The binder covers a surface of peptide methionine sulfoxide reductase MsrA made of one helix, the loop leading into it and part of a neighbouring strand. All structures and binding effects here are computed; none is measured.

Target: MNDAQRRETATFAAGCFWGVEAAFRAVKGVVATRVGYTGGWKERPTYEEVCSRTTGHAEAVEVTFDPAQLSYDELLEVFWGCHDPTQLNRQGPDVGTNYRSAIFCHSVRQELAATASREREQRSGRHSRPIVTEITAAATFWQAEEYHQQYLEKRGGGSCHW

Starting binder: QSPDDMTPEELKAAMKQAMRDEGYDVNTADGVEGFMDLLLEMYPEAKTLATELGNEQAARILKRIEAYDPPAQIFLPKGAKFEALRKARQ

Predicted structure:
Amino acid sequence: MNDAQRRETATFAAGCFWGVEAAFRAVKGVVATRVGYTGGWKERPTYEEVCSRTTGHAEAVEVTFDPAQLSYDELLEVFWGCHDPTQLNRQGPDVGTNYRSAIFCHSVRQELAATASREREQRSGRHSRPIVTEITAAATFWQAEEYHQQYLEKRGGGSCHW
Amino acid sequence: QSPDDMTPEELKAAMKQAMRDEGYDVNTADGVEGFMDLLLEMYPEAKTLATELGNEQAARILKRIEAYDPPAQIFLPKGAKFEALRKARQ
């Protein structure tokens, strides 16, 4: 145990996954990311199917991280800081259940941490409206088409386009 | 899903999956003990969130922690019978 390297997975939905992936990839201790679809019923969905809002899926980022360097709570802080969690089934101009704010928990430890973090964020005074972020168990993560992976990084901007 | 909505078999399977999700071996006393220690560590925060702050999701987490009933056979001291069962499966 003490000498083994460990990797943990966290999954977040916070609107269009291009910018969300870039935000997480900028964090020291993040080992890998992928963008995809989860939280719905349809197997092997395409981007177009998800955009039709008939699959129940959210656009999401799966983050692989080293818990010795980066805690799940630190990832939750990145999550709260990268979007407006008070917008029900939308994120800015992007309207639909596929753009919803959600945390998909891989363990009961993650579920409690996410629940506690949402409570702290709600009480922080940073938001004028209730947080609507869904906290639910992780389901099958359907990797999006290769075109979507590291989209902003491939265009020469690994973070914001500033 | 709420523990109140599960059959005993469904609850047992869900708790085995929760153990695997945390990286504990579902078939050993050490794995069960480790998971029990984790649940006990989590209990105070879940309780505070549920009862002092009225957080409904924390209340559901708390119910799941309280519903965990580890198998008595796995909690018996490690002995020839327990090791014999493990050996027979190899």
């Amino acid at each position: 145990m003490n000498d083994a390297q460990r990797r943990e997975t966290a999954t977040f939905a916070a609107g269009c996954f291009w910018g969300v992936e870039a935000a997480f990839r900028a964090v020291k201790g993040v080992v890998a990311t992928r963008v995809g679809y989860t939280g719905g019923w349809k197997e092997r969905p395409t981007y177009e199917e998800v955009c039709s809002r008939t699959t129940g899926h959210a656009e999401a980022v799966e983050v692989t991280f080293d818990p010795a360097q980066l805690s799940y709570d630190e990832l939750l802080e990145v999550f709260w800081g990268c979007h407006d969690p008070t917008q029900l089934n939308r994120q800015g101009p992007d309207v639909g259940t596929n753009y919803r704010s959600a945390i998909f928990c891989h363990s009961v430890r993650q579920e409690l941490a996410a629940t506690a973090s949402r409570e702290r964020e709600q009480r922080s005074g940073r938001h004028s409206r209730p947080i609507v972020t869904e906290i639910t168990a992780a389901a099958t993560f359907w990797q999006a088409e290769e075109y979507h992976q590291q989209y902003l990084e491939k265009r020469g901007g690994g973070s914001c386009h500033w | 899903q709420s523990p109140d909505d599960m059959t005993p078999e469904e609850l047992k399977a869900a708790m085995k999956q929760a153990m695997r999700d945390e990286g504990y071996d579902v078939n050993t006393a050490d794995g069960v003990e480790g998971f029990m220690d984790l649940l006990l560590e989590m209990y105070p925060e879940a309780k505070t969130l549920a009862t002092e702050l009225g957080n409904e999701q924390a209340a559901r987490i708390l119910k799941r922690i309280e519903a965990y009933d580890p198998p008595a056979q796995i909690f018996l001291p490690k002995g020839a019978k327990f090791e014999a069962l493990r050996k027979a499966r190899q």

Every edit is to the binder, and the starting design is the first running best.

## Trial 1

Binder Glu22, in helix 1, lies against target Ser107 and Val108, hydrogen-bonds to Ser107 and the backbone of Val108 and Arg109, and forms a salt bridge with Arg109. What does p.Glu22Asp do to affinity?

Prediction: It lowers it sharply, and no reliable pose emerges. Aspartate keeps the charge but is probably too short to reach the same partners.

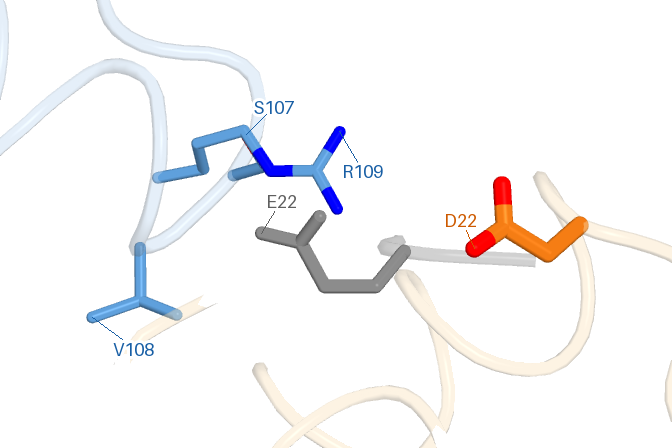
The p.Glu22Asp variant overlaid on the earlier pose, with the old side chain gray, the new one orange, and target Ser107, Val108 and Arg109 blue. Here and below, any dashes link polar atoms that lie close in one sampled model; the description keeps to bonds found in a majority of the models.

## Trial 2

Binder Glu22 pairs with target Arg109, while Leu49, in helix 2, rests on target Ala116 and Glu119. Good or bad for binding: p.Glu22Arg with p.Leu49Gln?

Prediction: Very bad. The binder cannot be placed with confidence. Arginine may repel target Arg109 and glutamine may weaken nonpolar packing, but their effects are not separated.

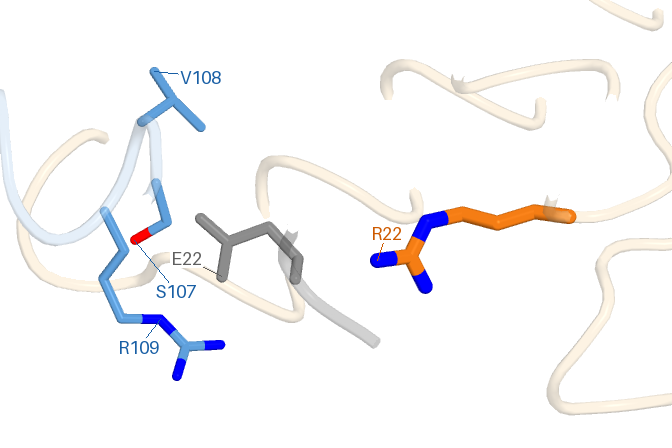
The p.Glu22Arg edit overlaid on the earlier pose, beside target Ser107, Val108 and Arg109.

## Trial 3

Binder Asp21, in helix 1, leans on target Ser107; Glu33, in helix 2, has no lasting target contact. Is the effect of p.Asp21Glu with p.Glu33Arg on affinity positive, negative or null?

Prediction: Strongly negative. The binder shifts, Glu21 only grazes target His106 and Ser107, and Arg33 finds no partner. Either the added length or the charge reversal could be responsible.

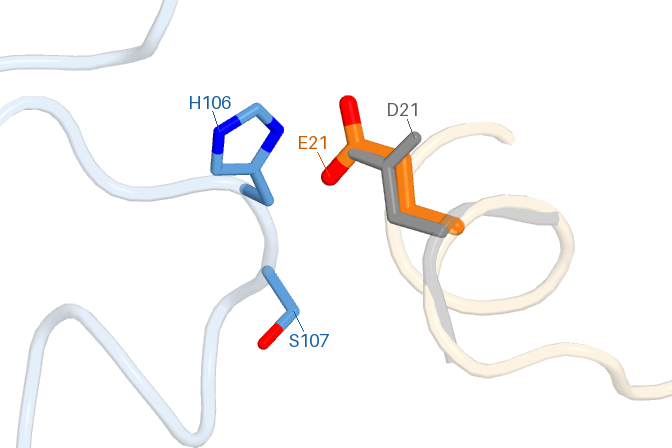
The p.Asp21Glu edit beside target His106 and Ser107.

## Trial 4

In binder helix 2, Met42 nestles against target Val108, Arg109 and Leu112, and Ala46 also meets Leu112. How does the variant with p.Met42Ile and p.Ala46Glu bind compared with the running best?

Prediction: Far more weakly, with no dependable pose. Branched isoleucine may fit worse than flexible methionine, or glutamate may crowd a nonpolar spot with charge.

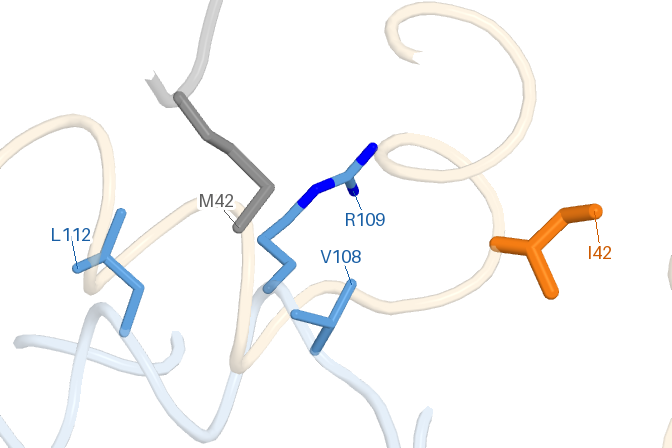
The p.Met42Ile edit overlaid on the earlier pose, beside target Val108, Arg109 and Leu112.

## Trial 5

Binder Leu38, in helix 2, just brushes target Arg109. Should you worry that p.Leu38Trp might wreck binding?

Prediction: Yes, binding worsens greatly and the placement becomes uncertain. The large ring may be too bulky here.

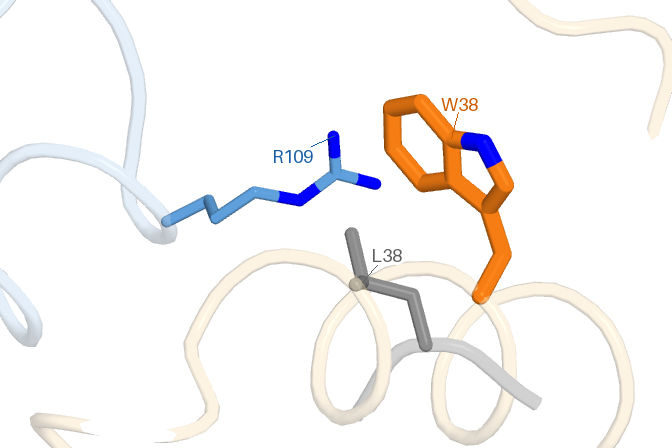
The p.Leu38Trp edit overlaid on the earlier pose, beside target Arg109.

## Trial 6

Binder Glu22 bonds with the start of the target helix, including Arg109. What does p.Glu22Lys do to affinity?

Prediction: It lowers it steeply, leaving no trustworthy pose. Lysine cannot accept glutamate's hydrogen bonds and likely repels target Arg109.

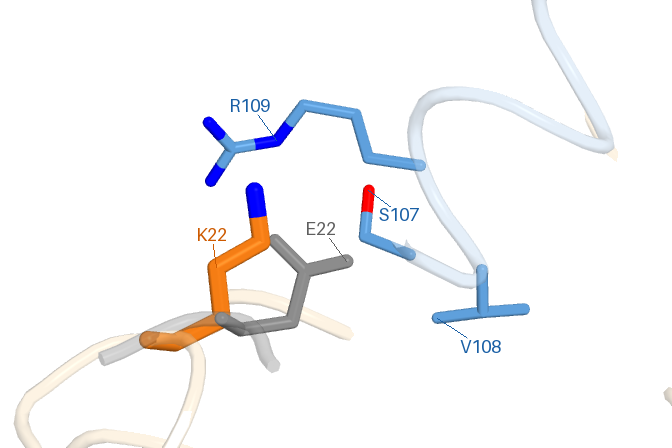
The p.Glu22Lys edit overlaid on the earlier pose, beside target Ser107, Val108 and Arg109.

## Trial 7

Binder Glu45, in helix 2, only skims target Leu112, Ala116 and Arg120. Good or bad for binding: p.Glu45Asp?

Prediction: Very bad, with no clear placement. Such faint contacts do not explain the loss; aspartate's lower preference for helices might contribute.

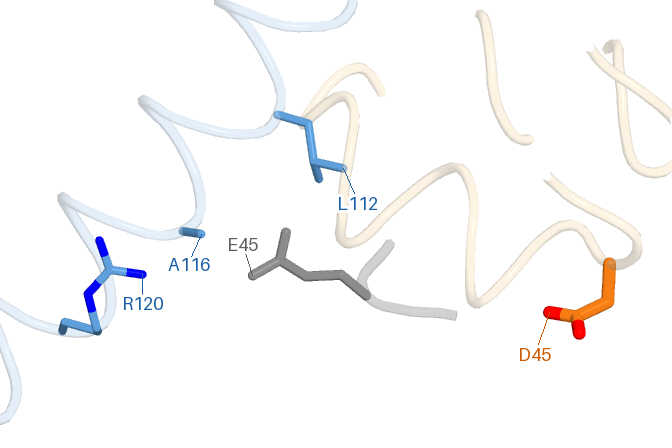
The p.Glu45Asp edit overlaid on the earlier pose, beside target Leu112, Ala116 and Arg120.

## Trial 8

Binder Leu53, in helix 2, lies against target Glu119, and Arg64, in helix 3, forms a salt bridge with target Glu111. Is the effect of p.Leu53Ala with p.Arg64His positive, negative or null?

Prediction: Strongly negative. Ala53 scarcely reaches target Glu119 and Arg123, and His64 keeps no regular contact. The lost packing, the lost salt bridge or both could account for it.

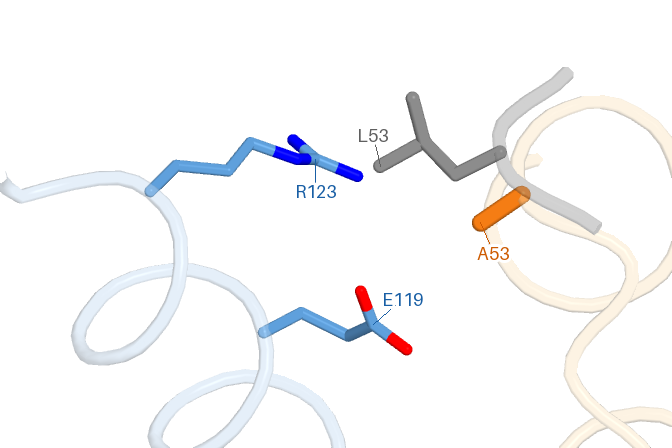
The p.Leu53Ala edit beside target Glu119 and Arg123.

## Trial 9

Binder Thr7, in a loop, has no lasting target contact, and Leu38 grazes target Arg109. How does the variant with p.Thr7Ser and p.Leu38Glu bind compared with the running best?

Prediction: About as tightly, so neither edit is kept. Ser7 stays unengaged, while Glu38 settles against target Arg109 in a salt bridge. Binder Glu41 also pairs with Arg109, and binder Met15 meets target Val108. However, binder Asp21 leaves target Ser107, and binder Glu22 loses its Ser107 hydrogen bond and Val108 packing. Gains and losses seem to cancel.

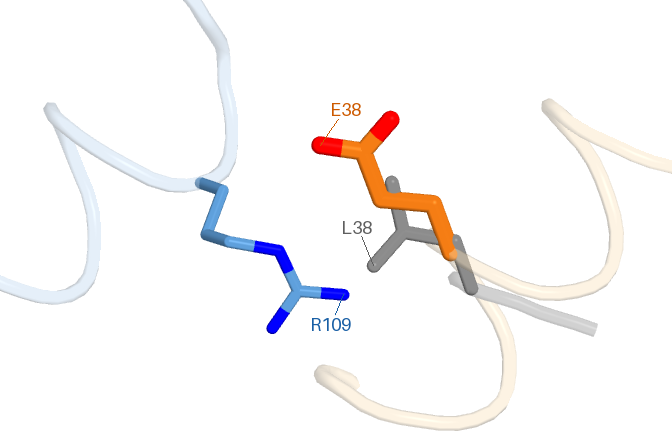
The p.Leu38Glu edit beside target Arg109.

## Trial 10

Binder Glu22 pairs with target Arg109, and Glu45 lightly touches target Leu112, Ala116 and Arg120. Should you worry about combining p.Glu22Lys and p.Glu45Asp?

Prediction: Yes, binding is much worse, without a reliable pose. Each edit is damaging alone, and neither rescues the other.

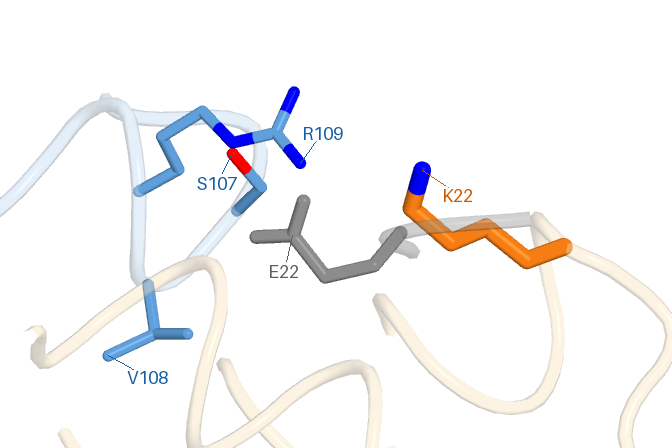
The p.Glu22Lys edit overlaid on the earlier pose, beside target Ser107, Val108 and Arg109.

## Trial 11

Binder Glu22 bonds with target Ser107, Val108 and Arg109, while Glu45 skims the target helix farther along. What do p.Glu22Phe and p.Glu45Val do to affinity?

Prediction: They lower it greatly, and the pose is uncertain. Phenylalanine cannot make glutamate's polar bonds, and valine suits helices poorly, so either may contribute.

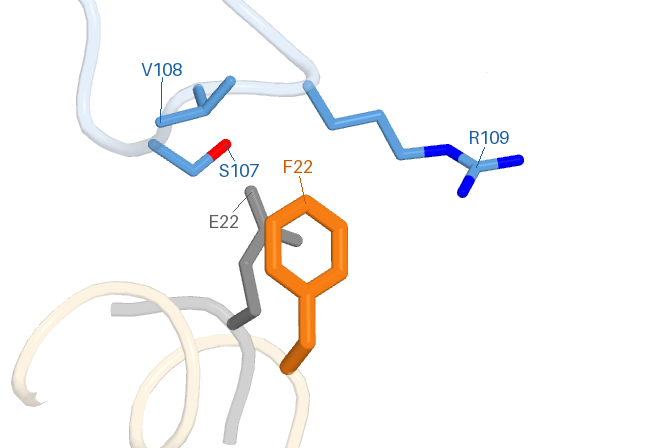
The p.Glu22Phe edit beside target Ser107, Val108 and Arg109.

## Trial 12

Neither binder Lys16, in helix 1, nor Asp69, in helix 3, touches the target consistently. Good or bad for binding: p.Lys16Leu with p.Asp69Tyr?

Prediction: Good, and both edits enter the running best. Neither new residue engages the target, and binder Glu22 stops packing against target Val108, so contacts do not explain the gain. One or both edits may steady the binder's fold.

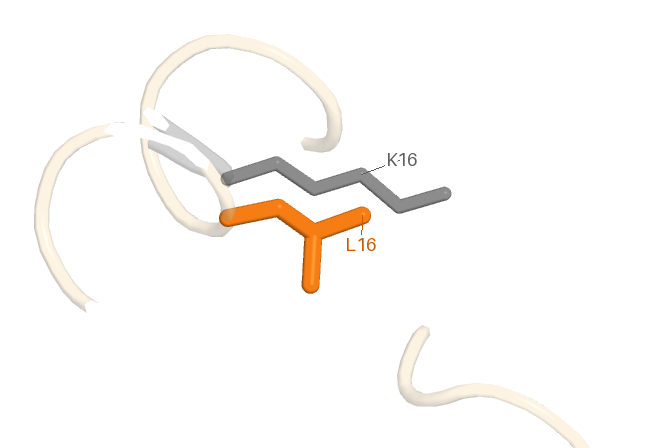
The p.Lys16Leu edit, with no target residue close enough to draw.

## Trial 13

Binder Leu49 rests on target Ala116 and Glu119, and Asn55, in a loop, hydrogen-bonds to Glu119. Is the effect of p.Leu49Tyr with p.Asn55Arg positive, negative or null?

Prediction: Strongly negative, with no dependable placement. Arginine could in principle pair with target Glu119, but either larger side chain may disturb the fit.

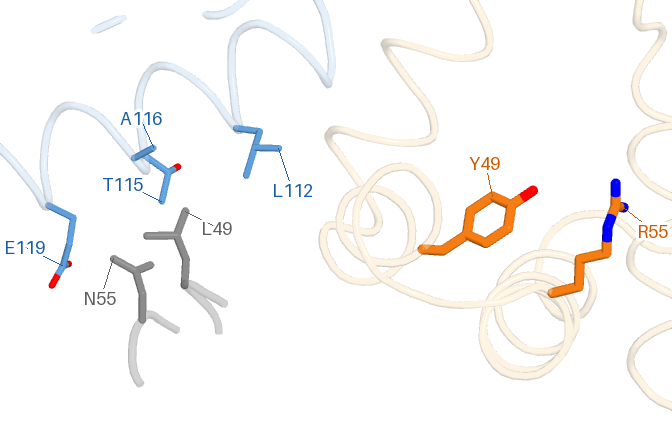
The p.Leu49Tyr and p.Asn55Arg edits overlaid on the earlier pose, beside target Leu112, Thr115, Ala116 and Glu119.

## Trial 14

Binder Phe75, in helix 3, has no regular target contact. How does the p.Phe75Tyr variant bind compared with the running best?

Prediction: Much the same, and the edit is not kept. Tyr75 also stays off the target, so its hydroxyl presumably has little to offer.

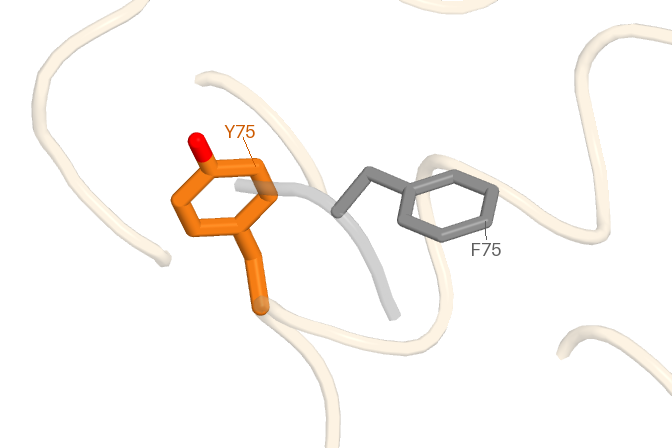
The p.Phe75Tyr edit, with the old binder overlaid on the new pose and no target residue close enough to draw.

## Trial 15

Binder Pro71, in helix 3, makes no lasting target contact. Should you worry that p.Pro71Ala might wreck binding?

Prediction: No, it enhances binding and joins the running best. Ala71 does not engage the target either, so contacts offer no explanation. Alanine restores the backbone NH that proline lacks, which may stabilize the helix.

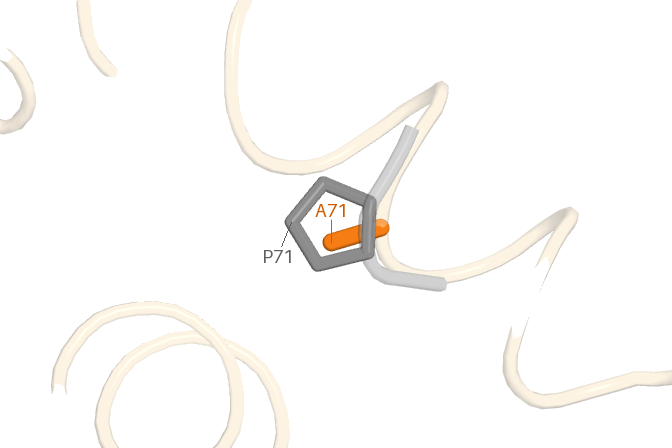
The p.Pro71Ala edit, with no target residue close enough to draw.

## Trial 16

Binder Leu49 lies on target Ala116 and Glu119. Binder Gln57, in helix 3, hydrogen-bonds to target Glu111, Arg118 and the backbone of Ile135, and also rests against Ile135. What do p.Leu49Gln and p.Gln57Phe do to affinity?

Prediction: They lower it sharply, leaving the pose unresolved. Phenylalanine cannot supply those hydrogen bonds, though losing leucine's packing may matter too.

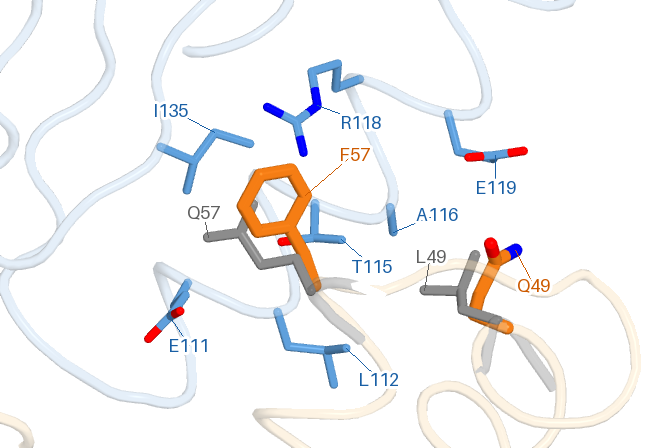
The p.Gln57Phe and p.Leu49Gln edits overlaid on the earlier pose, near target Glu111, Ala116, Arg118, Glu119 and Ile135.

## Trial 17

Binder Gln57 links target Glu111, Arg118 and Ile135. Good or bad for binding: p.Gln57Arg?

Prediction: Bad, though less drastically. Arg57 lies against target Glu111, Thr115 and Ile135, forms a salt bridge with Glu111 and keeps the Ile135 backbone bond, but loses the bond to Arg118. Glutamine probably suits this spot because its amide both donates and accepts hydrogen bonds.

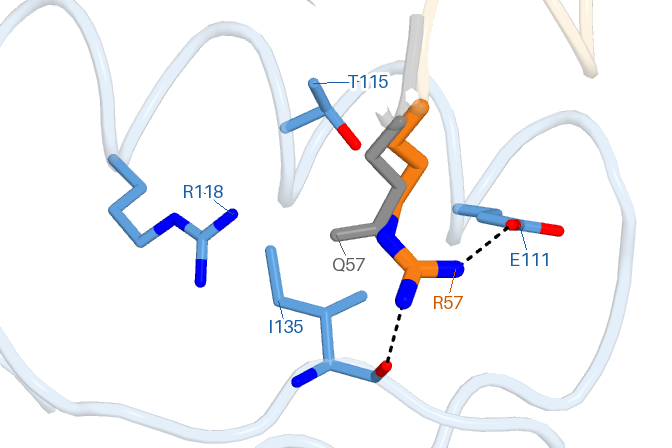
The p.Gln57Arg edit beside target Glu111, Thr115, Arg118 and Ile135.

## The overall best

The best design carries p.Lys16Leu, p.Asp69Tyr and p.Pro71Ala. It is predicted to bind far better than the start, with a confidently modelled and largely unchanged interface.

Final binder: QSPDDMTPEELKAAMLQAMRDEGYDVNTADGVEGFMDLLLEMYPEAKTLATELGNEQAARILKRIEAYYPAAQIFLPKGAKFEALRKARQ

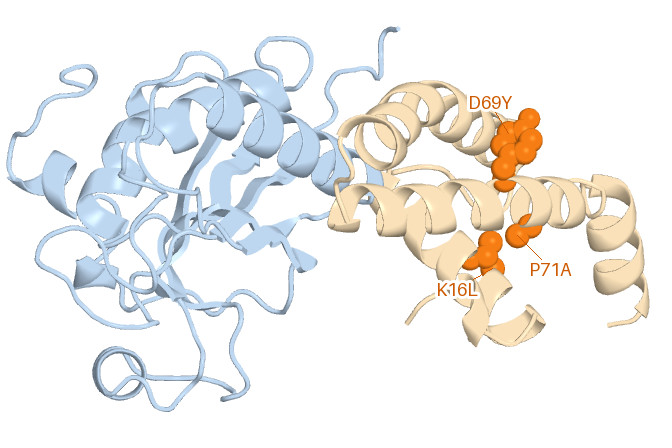
The final complex, with the target pale blue, the binder pale orange and the side chains that differ from the start as orange spheres.

## What this target wants

The predictions favor glutamate at binder position 22, with the length and charge to reach target Ser107, Arg109 and the nearby backbone. They favor glutamine at binder position 57, bridging target Glu111, Arg118 and Ile135.

Along the target helix, the modelled interface rests on nonpolar binder residues Met42, Ala46, Leu49, Leu53 and Ile61. Binder Asp21, Asn55 and Arg64 add contacts with target Ser107, Glu119 and Glu111, respectively. These positions were edited only in pairs or, for Ile61, never, so their individual importance is uncertain.

The predictions argue against shortening Glu22 or Glu45, a positive charge at binder position 22 or 57, and tryptophan at 38, where glutamate appears tolerated. They favor preserving the contact surface and refining the binder away from it, as with alanine at 71 and the pairing of Leu16 with Tyr69.